The target is the putative ATP-dependent zinc protease domain-containing protein from bacteria.

Target sequence: MSASECIGWREWARLPELGIDAIKVKVDTGARTSALHAFEVKTFMQDGREWVRFRIHPLQNNTELECECVCPVLDRRQVSDSGGHREERVVIQADIEMGGRRWPIEITLTDRETMKFRMLLGRTAMKGLHVDPQASFLLGGNQRESL

Starting minibinder: GPSRKEEFRIIQRAINRFQRFAKANPGAPEEAIELFRILIAEALAEMIRRGFSAEDVEARGALLEEILNDYKQEQRRLRRARRLQ

Folding the sequences together gives this model.
Amino acid sequence: MSASECIGWREWARLPELGIDAIKVKVDTGARTSALHAFEVKTFMQDGREWVRFRIHPLQNNTELECECVCPVLDRRQVSDSGGHREERVVIQADIEMGGRRWPIEITLTDRETMKFRMLLGRTAMKGLHVDPQASFLLGGNQRESL
Amino acid sequence: GPSRKEEFRIIQRAINRFQRFAKANPGAPEEAIELFRILIAEALAEMIRRGFSAEDVEARGALLEEILNDYKQEQRRLRRARRLQ
């Protein structure tokens, strides 16, 4: 894994375990933990283990592509949004893939409709990465912009 | 013994393959249903091979069946909607 790879302020990513082949991420250095916009988020207990079932529209202009996911709950974490409101969010662990690199990250699930991007990439997901705030899609995929 | 992460990966892989087929073949819901039944059986067999308990296998089978039933209900809803157009 390169220790000095550079990414733009927004990039295309994959979450292969979740069946998400393309999702546009915004780098959010103001957030510790990554966030994924999910809907119909439902937790349940089974055999003393907590699980979460949720759905995602990974493309911003296309609700026909819907991914359904069932994951163990890793944690419940208090987070603050950009408006200073605090809320408890379910946390999962999943691999992210960007620019041919694949590594595990922690992702909070939120159903707030105000997110411009379906996914925000937080600081804990960016170990060994540098961010160019004036660049987009350095890792490729510019042709997917309208998706 | 087998881990919660392994359990997740086995189950989600079945869901992912099913969803990919169903999206690519929106006019073939019965084929998607049959595919998912096969994928469920394969996922549960894999859980057994990896040493998951019978209780875990049964619980994951029930969960996957619930997802299948939701799909069936949605397909019935879509057929009724198309007939009313």
């Amino acid at each position: 894994m390169s220790a000095s790879e550079c990414i733009g302020w927004r990039e295309w990513a994959r979450l292969p375990e979740l069946g998400i082949d393309a999702i546009k991420v915004k780098v959010d250095t103001g957030a510790r933990t990554s966030a994924l916009h999910a809907f119909e988020v439902k937790t349940f207990m089974q055999d003393g283990r907590e699980w979460v079932r949720f759905r995602i529209h990974p493309l911003q202009n296309n609700t026909e592509l819907e991914c359904e996911c069932v994951c163990p709950v890793l944690d419940r974490r208090q987070v603050s949004d950009s408006g200073g409101h605090r809320e408890e969010r379910v946390v999962i662990q999943a691999d992210i893939e960007m620019g041919g690199r694949r590594w595990p990250i922690e992702i909070t699930l939120t159903d707030r409709e105000t997110m411009k991007f379906r996914m925000l990439l937080g600081r804990t997901a960016m170990k060994g990465l540098h961010v160019d705030p004036q660049a987009s899609f350095l890792l490729g995929g510019n042709q997917r912009e309208s998706l | 013994g087998p881990s919660r992460k392994e359990e997740f990966r086995i189950i989600q892989r079945a869901i992912n393959r099913f969803q990919r087929f169903a999206k690519a073949n929106p006019g073939a819901p019965e084929e998607a249903i049959e595919l998912f039944r096969i994928l469920i059986a394969e996922a549960l067999a894999e859980m057994i091979r990896r040493g998951f308990s019978a209780e875990d296998v049964e619980a994951r089978g029930a969960l996957l069946e619930e997802i299948l039933n939701d799909y069936k209900q949605e397909q019935r809803r879509l057929r009724r909607a198309r007939r009313l157009q």

Every structure here is a computer model, and every effect on binding is predicted from those models rather than measured.

## E7F and A59N

What do E7F, in the binder's first helix, and A59N, in its third, together do to binding? They reduce predicted binding. Neither this design nor the start can be placed reliably on the target, and the two effects cannot be separated. The start remains our working design.

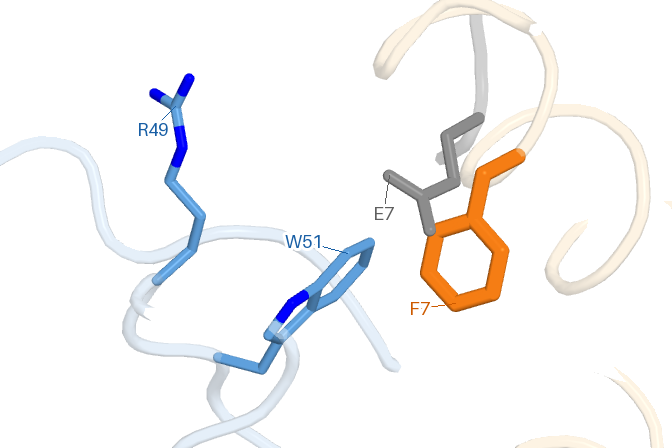
Binder E7F with target R49 and W51, showing the old side chain in gray, the new in orange and target residues in blue. In every panel, a dashed line is a polar contact in that particular model; the discussion ignores those that don't recur across predictions.

## R4F

Where does R4F stand relative to the working design? About level in predicted binding, so it is not kept. An aromatic ring replaces a positive charge early in helix 1, and the binder's placement stays uncertain.

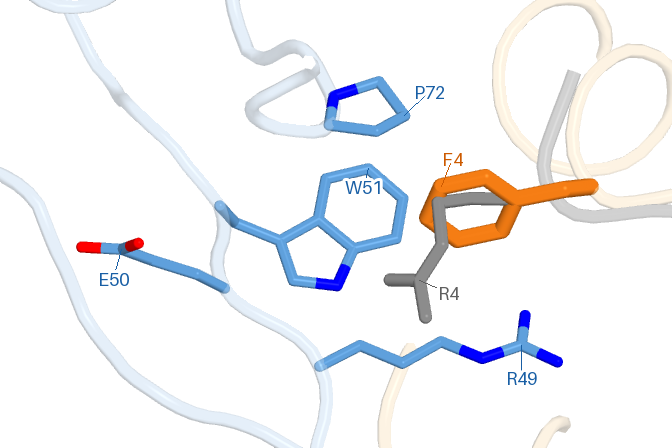
Binder R4F with target R49, E50, W51 and P72.

## Q12K

Is Q12K a good idea or a bad one for binding? Bad by prediction: binding drops. A neutral amide in helix 1 becomes a longer, positive side chain, but neither model offers trustworthy contacts to explain the loss.

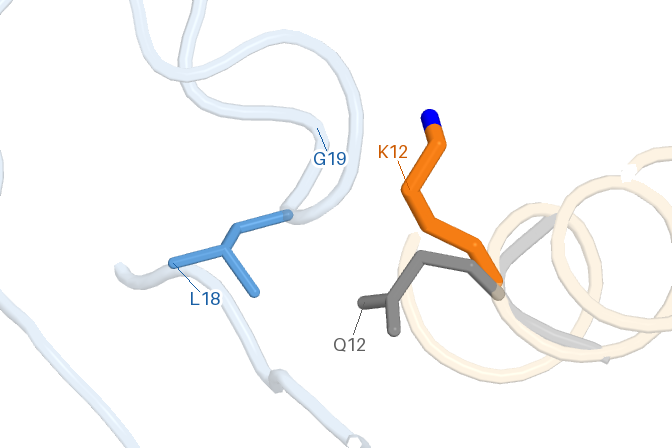
Binder Q12K with target L18 and G19, the old binder laid onto the new pose.

## E66W

If we introduce E66W, does binding go down? Yes, it is predicted to drop. A bulky ring replaces an acid in helix 3, though what either touches is unresolved.

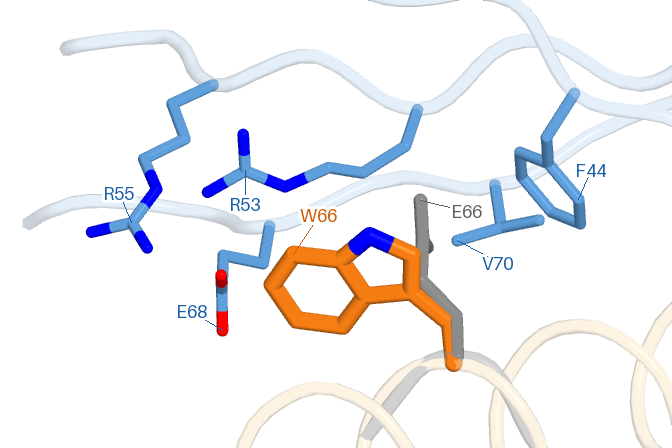
Binder E66W with target F44, R53, R55, E68 and V70, the old binder laid onto the new pose.

## I67Y

Does I67Y weaken or strengthen binding? It weakens computed binding. Tyrosine brings a ring and a hydroxyl to this helix 3 position, and the binder still finds no definite seat.

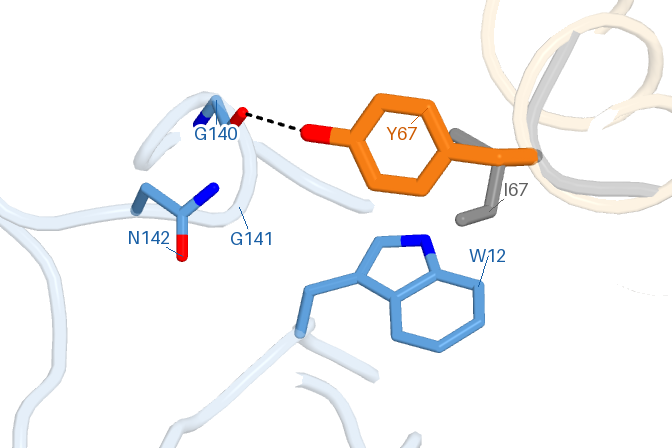
Binder I67Y with target W12, G140, G141 and N142, the old binder laid onto the new pose.

## R20N

Does R20N make the binder less effective? Yes, it is expected to bind less well. The helix 1 side chain loses length and positive charge, but the docking is too uncertain to identify a lost partner.

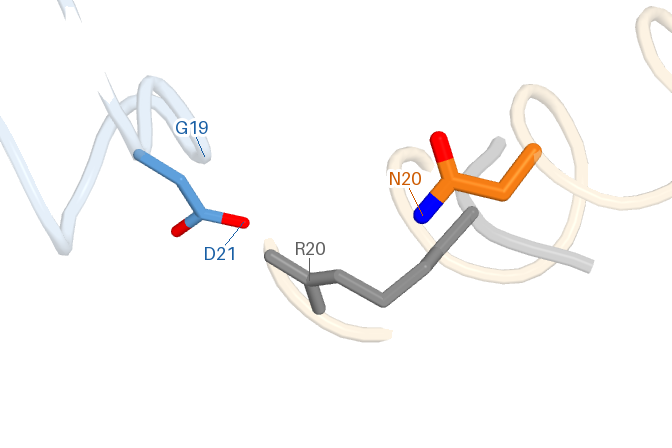
Binder R20N with target G19 and D21.

## I67L

What is the consequence of I67L? Reduced binding, in the model. Leucine matches isoleucine in size and differs in branching, but without a dependable pose we cannot say why that matters. We still work from the start.

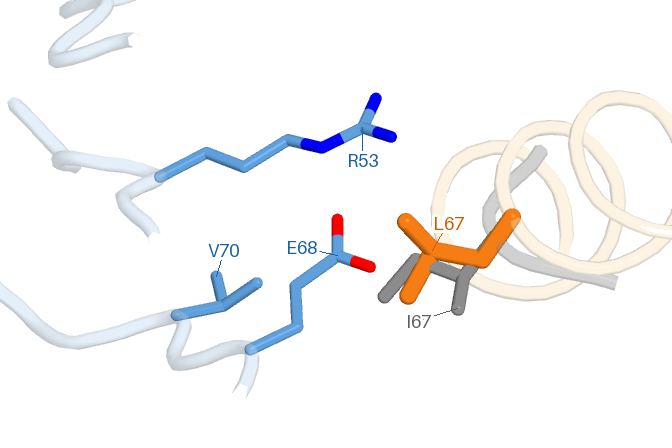
Binder I67L with target R53, E68 and V70.

## K23N

Where does K23N stand against the working design? Far ahead in predicted binding, and the binder now has a well-defined position on the target. Its N23, in helix 1, rests against target L65 and hydrogen-bonds to the backbone of target E66. A short amide plausibly fits this loop better than a long, charged lysine. This becomes the working design.

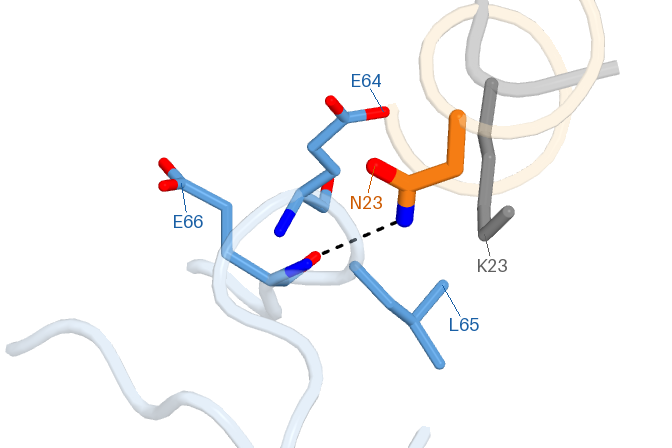
Binder K23N with target E64, L65 and E66.

## I67Q

Good idea or bad: I67Q? Bad, according to the model, as binding falls sharply. Binder I67 lies against target R53 and E68, whereas with glutamine the whole placement becomes uncertain. Isoleucine may cover the hydrocarbon stems of those charged residues. Since leucine and tyrosine also lose ground in the starting design, shape may matter alongside hydrophobicity.

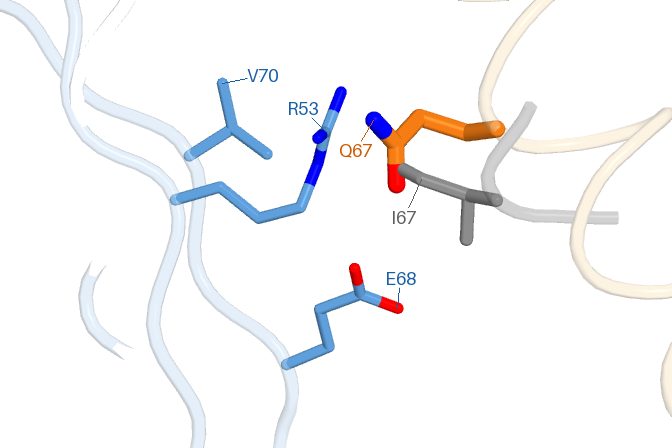
Binder I67Q with target R53, E68 and V70.

## E7M

If we make E7M, does binding fall? Yes, the predicted drop is large. Binder E7 leans on target W51, and the methionine design has no reliable pose. A hydrophobic side chain might seem suited to tryptophan, so the result suggests that glutamate's polar end matters, which this contact alone does not explain.

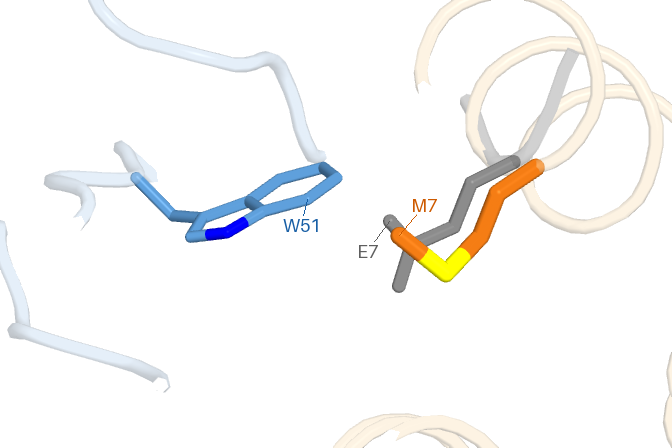
Binder E7M with target W51, the variant laid onto the earlier design's pose.

## Q19F

Does Q19F strengthen binding or weaken it? It greatly weakens modelled binding. Binder Q19, in helix 1, sits against target E66, while phenylalanine leaves the complex poorly defined. A rigid, nonpolar ring is probably a worse neighbour for that acidic loop residue than a flexible amide.

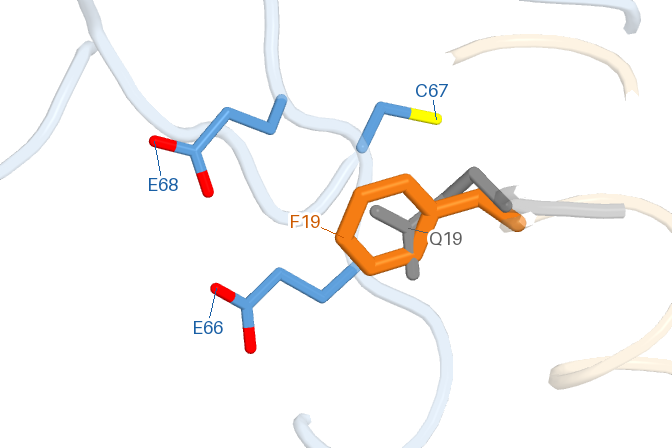
Binder Q19F with target E66, C67 and E68.

## K5F

Does K5F leave the binder less effective? No, it is predicted to bind better. Binder K5, in helix 1, forms a salt bridge with target E17, whereas F5 only grazes target Q93. That exchange does not explain the gain, though it suggests this salt bridge is dispensable. K5F joins K23N in the working design.

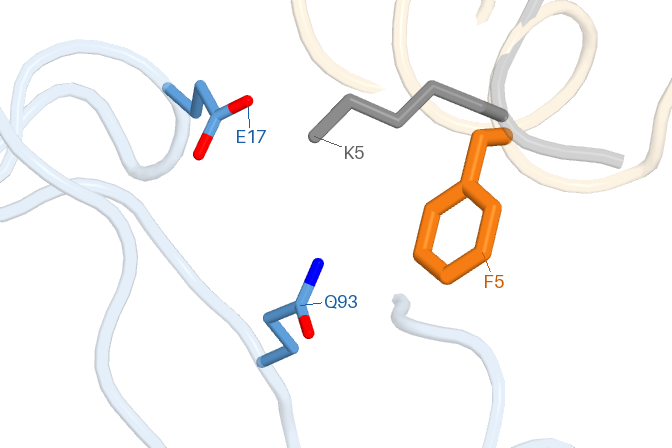
Binder K5F with target E17 and Q93.

## Q12R

How would we sum up the effect of Q12R? Greatly reduced binding, as computed. Binder Q12 hydrogen-bonds to the backbone of target E68 and V70 and nestles against C69; with arginine, no convincing pose remains. An amide can both donate and accept hydrogen bonds along a strand. Arginine and lysine side chains only donate, which may explain why both lose here.

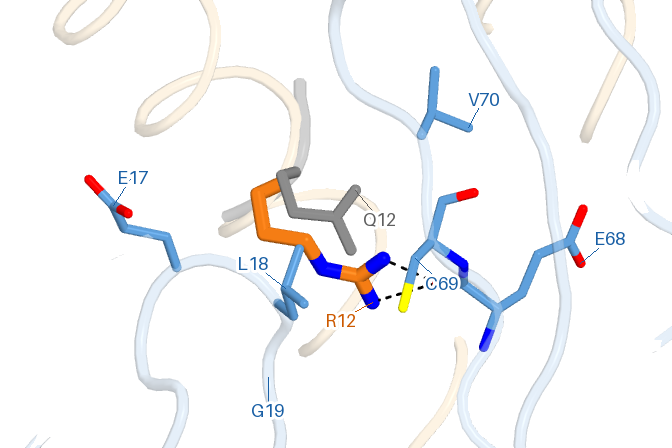
Binder Q12R with target E17, L18, G19, E68, C69 and V70.

## R4T and D56Q

Where does a design with both R4T and D56Q stand? Ahead of the working design in predicted binding. Binder R4 lies against target R49, another positive residue; T4 hydrogen-bonds to R49 and fits against it, W51 and P72. In helix 3, binder D56 sits near the equally negative target D47, whereas Q56 hydrogen-bonds to it.

Each substitution seems to trade repulsion for a polar partnership, but neither is tested alone. Both are carried forward.

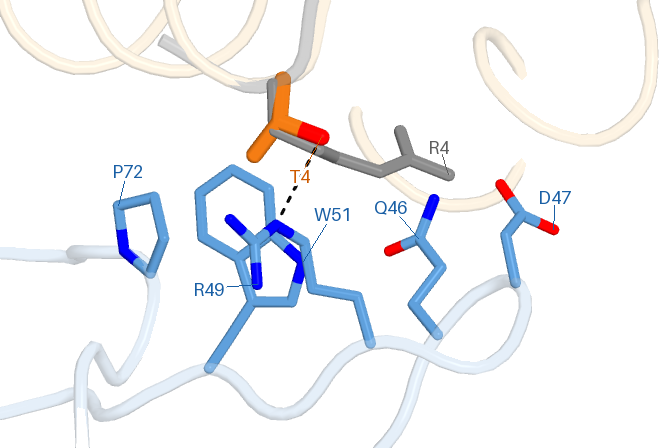
Binder R4T with target Q46, D47, R49, W51 and P72.

## R60A

And R60A, good idea or bad? Good, by prediction: affinity rises. Binder R60, in helix 3, presses on target Q46 and W51, while A60 merely brushes Q46. Meanwhile binder E7 gains a hydrogen bond to target Q46, although it also comes near the negative D47. Removing the long arginine may let this patch settle more favorably. The working design takes on R60A.

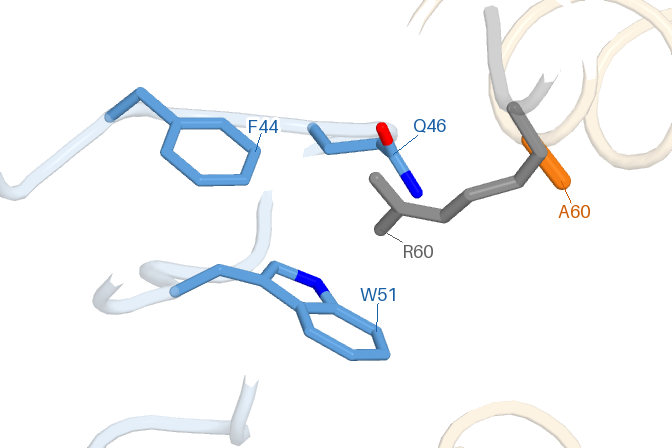
Binder R60A with target F44, Q46 and W51.

## N16K

Suppose we introduce N16K: does binding go down? Yes, predicted binding drops steeply. Binder N16, in helix 1, hydrogen-bonds to the backbone of target E17. K16 bonds to the backbone of target P16 instead, and both touch G19. Binder Q19 also shifts from target E66 to E68, hinting that the longer lysine disturbs the helix's fit. N16 stays.

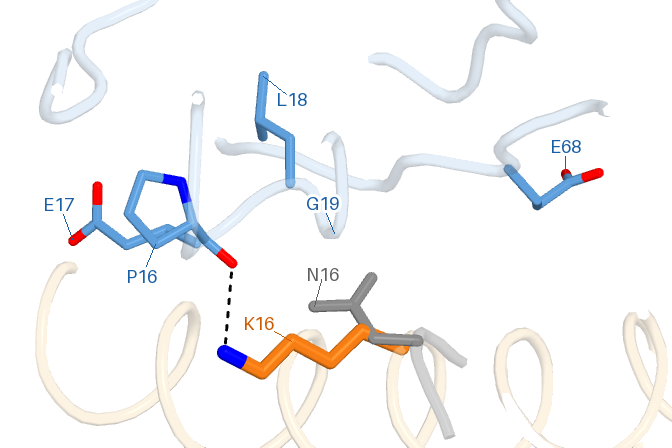
Binder N16K with target P16, E17, L18, G19 and E68.

## What this target wants

The best design overall carries R4T, K5F, K23N, D56Q and R60A. Its interface is confidently modelled, and its predicted binding is far better than the start's.

Final sequence: GPSTFEEFRIIQRAINRFQRFANANPGAPEEAIELFRILIAEALAEMIRRGFSAEQVEAAGALLEEILNDYKQEQRRLRRARRLQ

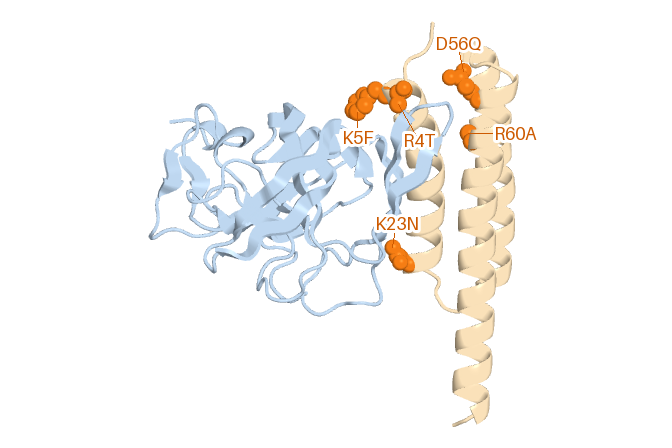
The final complex, with the target pale blue, the binder pale orange and side chains that differ from the start as orange spheres.

The predictions favor a row of neutral amides on binder helix 1. Q12, N16 and N23 hydrogen-bond to the target's backbone, and Q19 rests on target E66. Beside them, binder F8 supplies a ring against target E17, L18, W51, V70, C71 and P72, while binder I15 and L63 add nonpolar contact around target V70; these three are never varied. On helix 3, binder position 67 does best with isoleucine among the residues tried.

The modelled salt bridges join binder E7, R9, R20 and D70 to target R49, E17, D21 and R53, respectively. Around target Q46, D47 and R49, the predictions favor keeping binder E7, with a small residue at 60 and, taken together, neutral polar residues at 4 and 56. They also prefer phenylalanine to lysine at 5, for unclear reasons.

What should a binder avoid? The predictions argue against long, positive side chains at 12, 16 and 23, hydrophobic replacements for E7 or Q19, and shortening R20 to a neutral amide.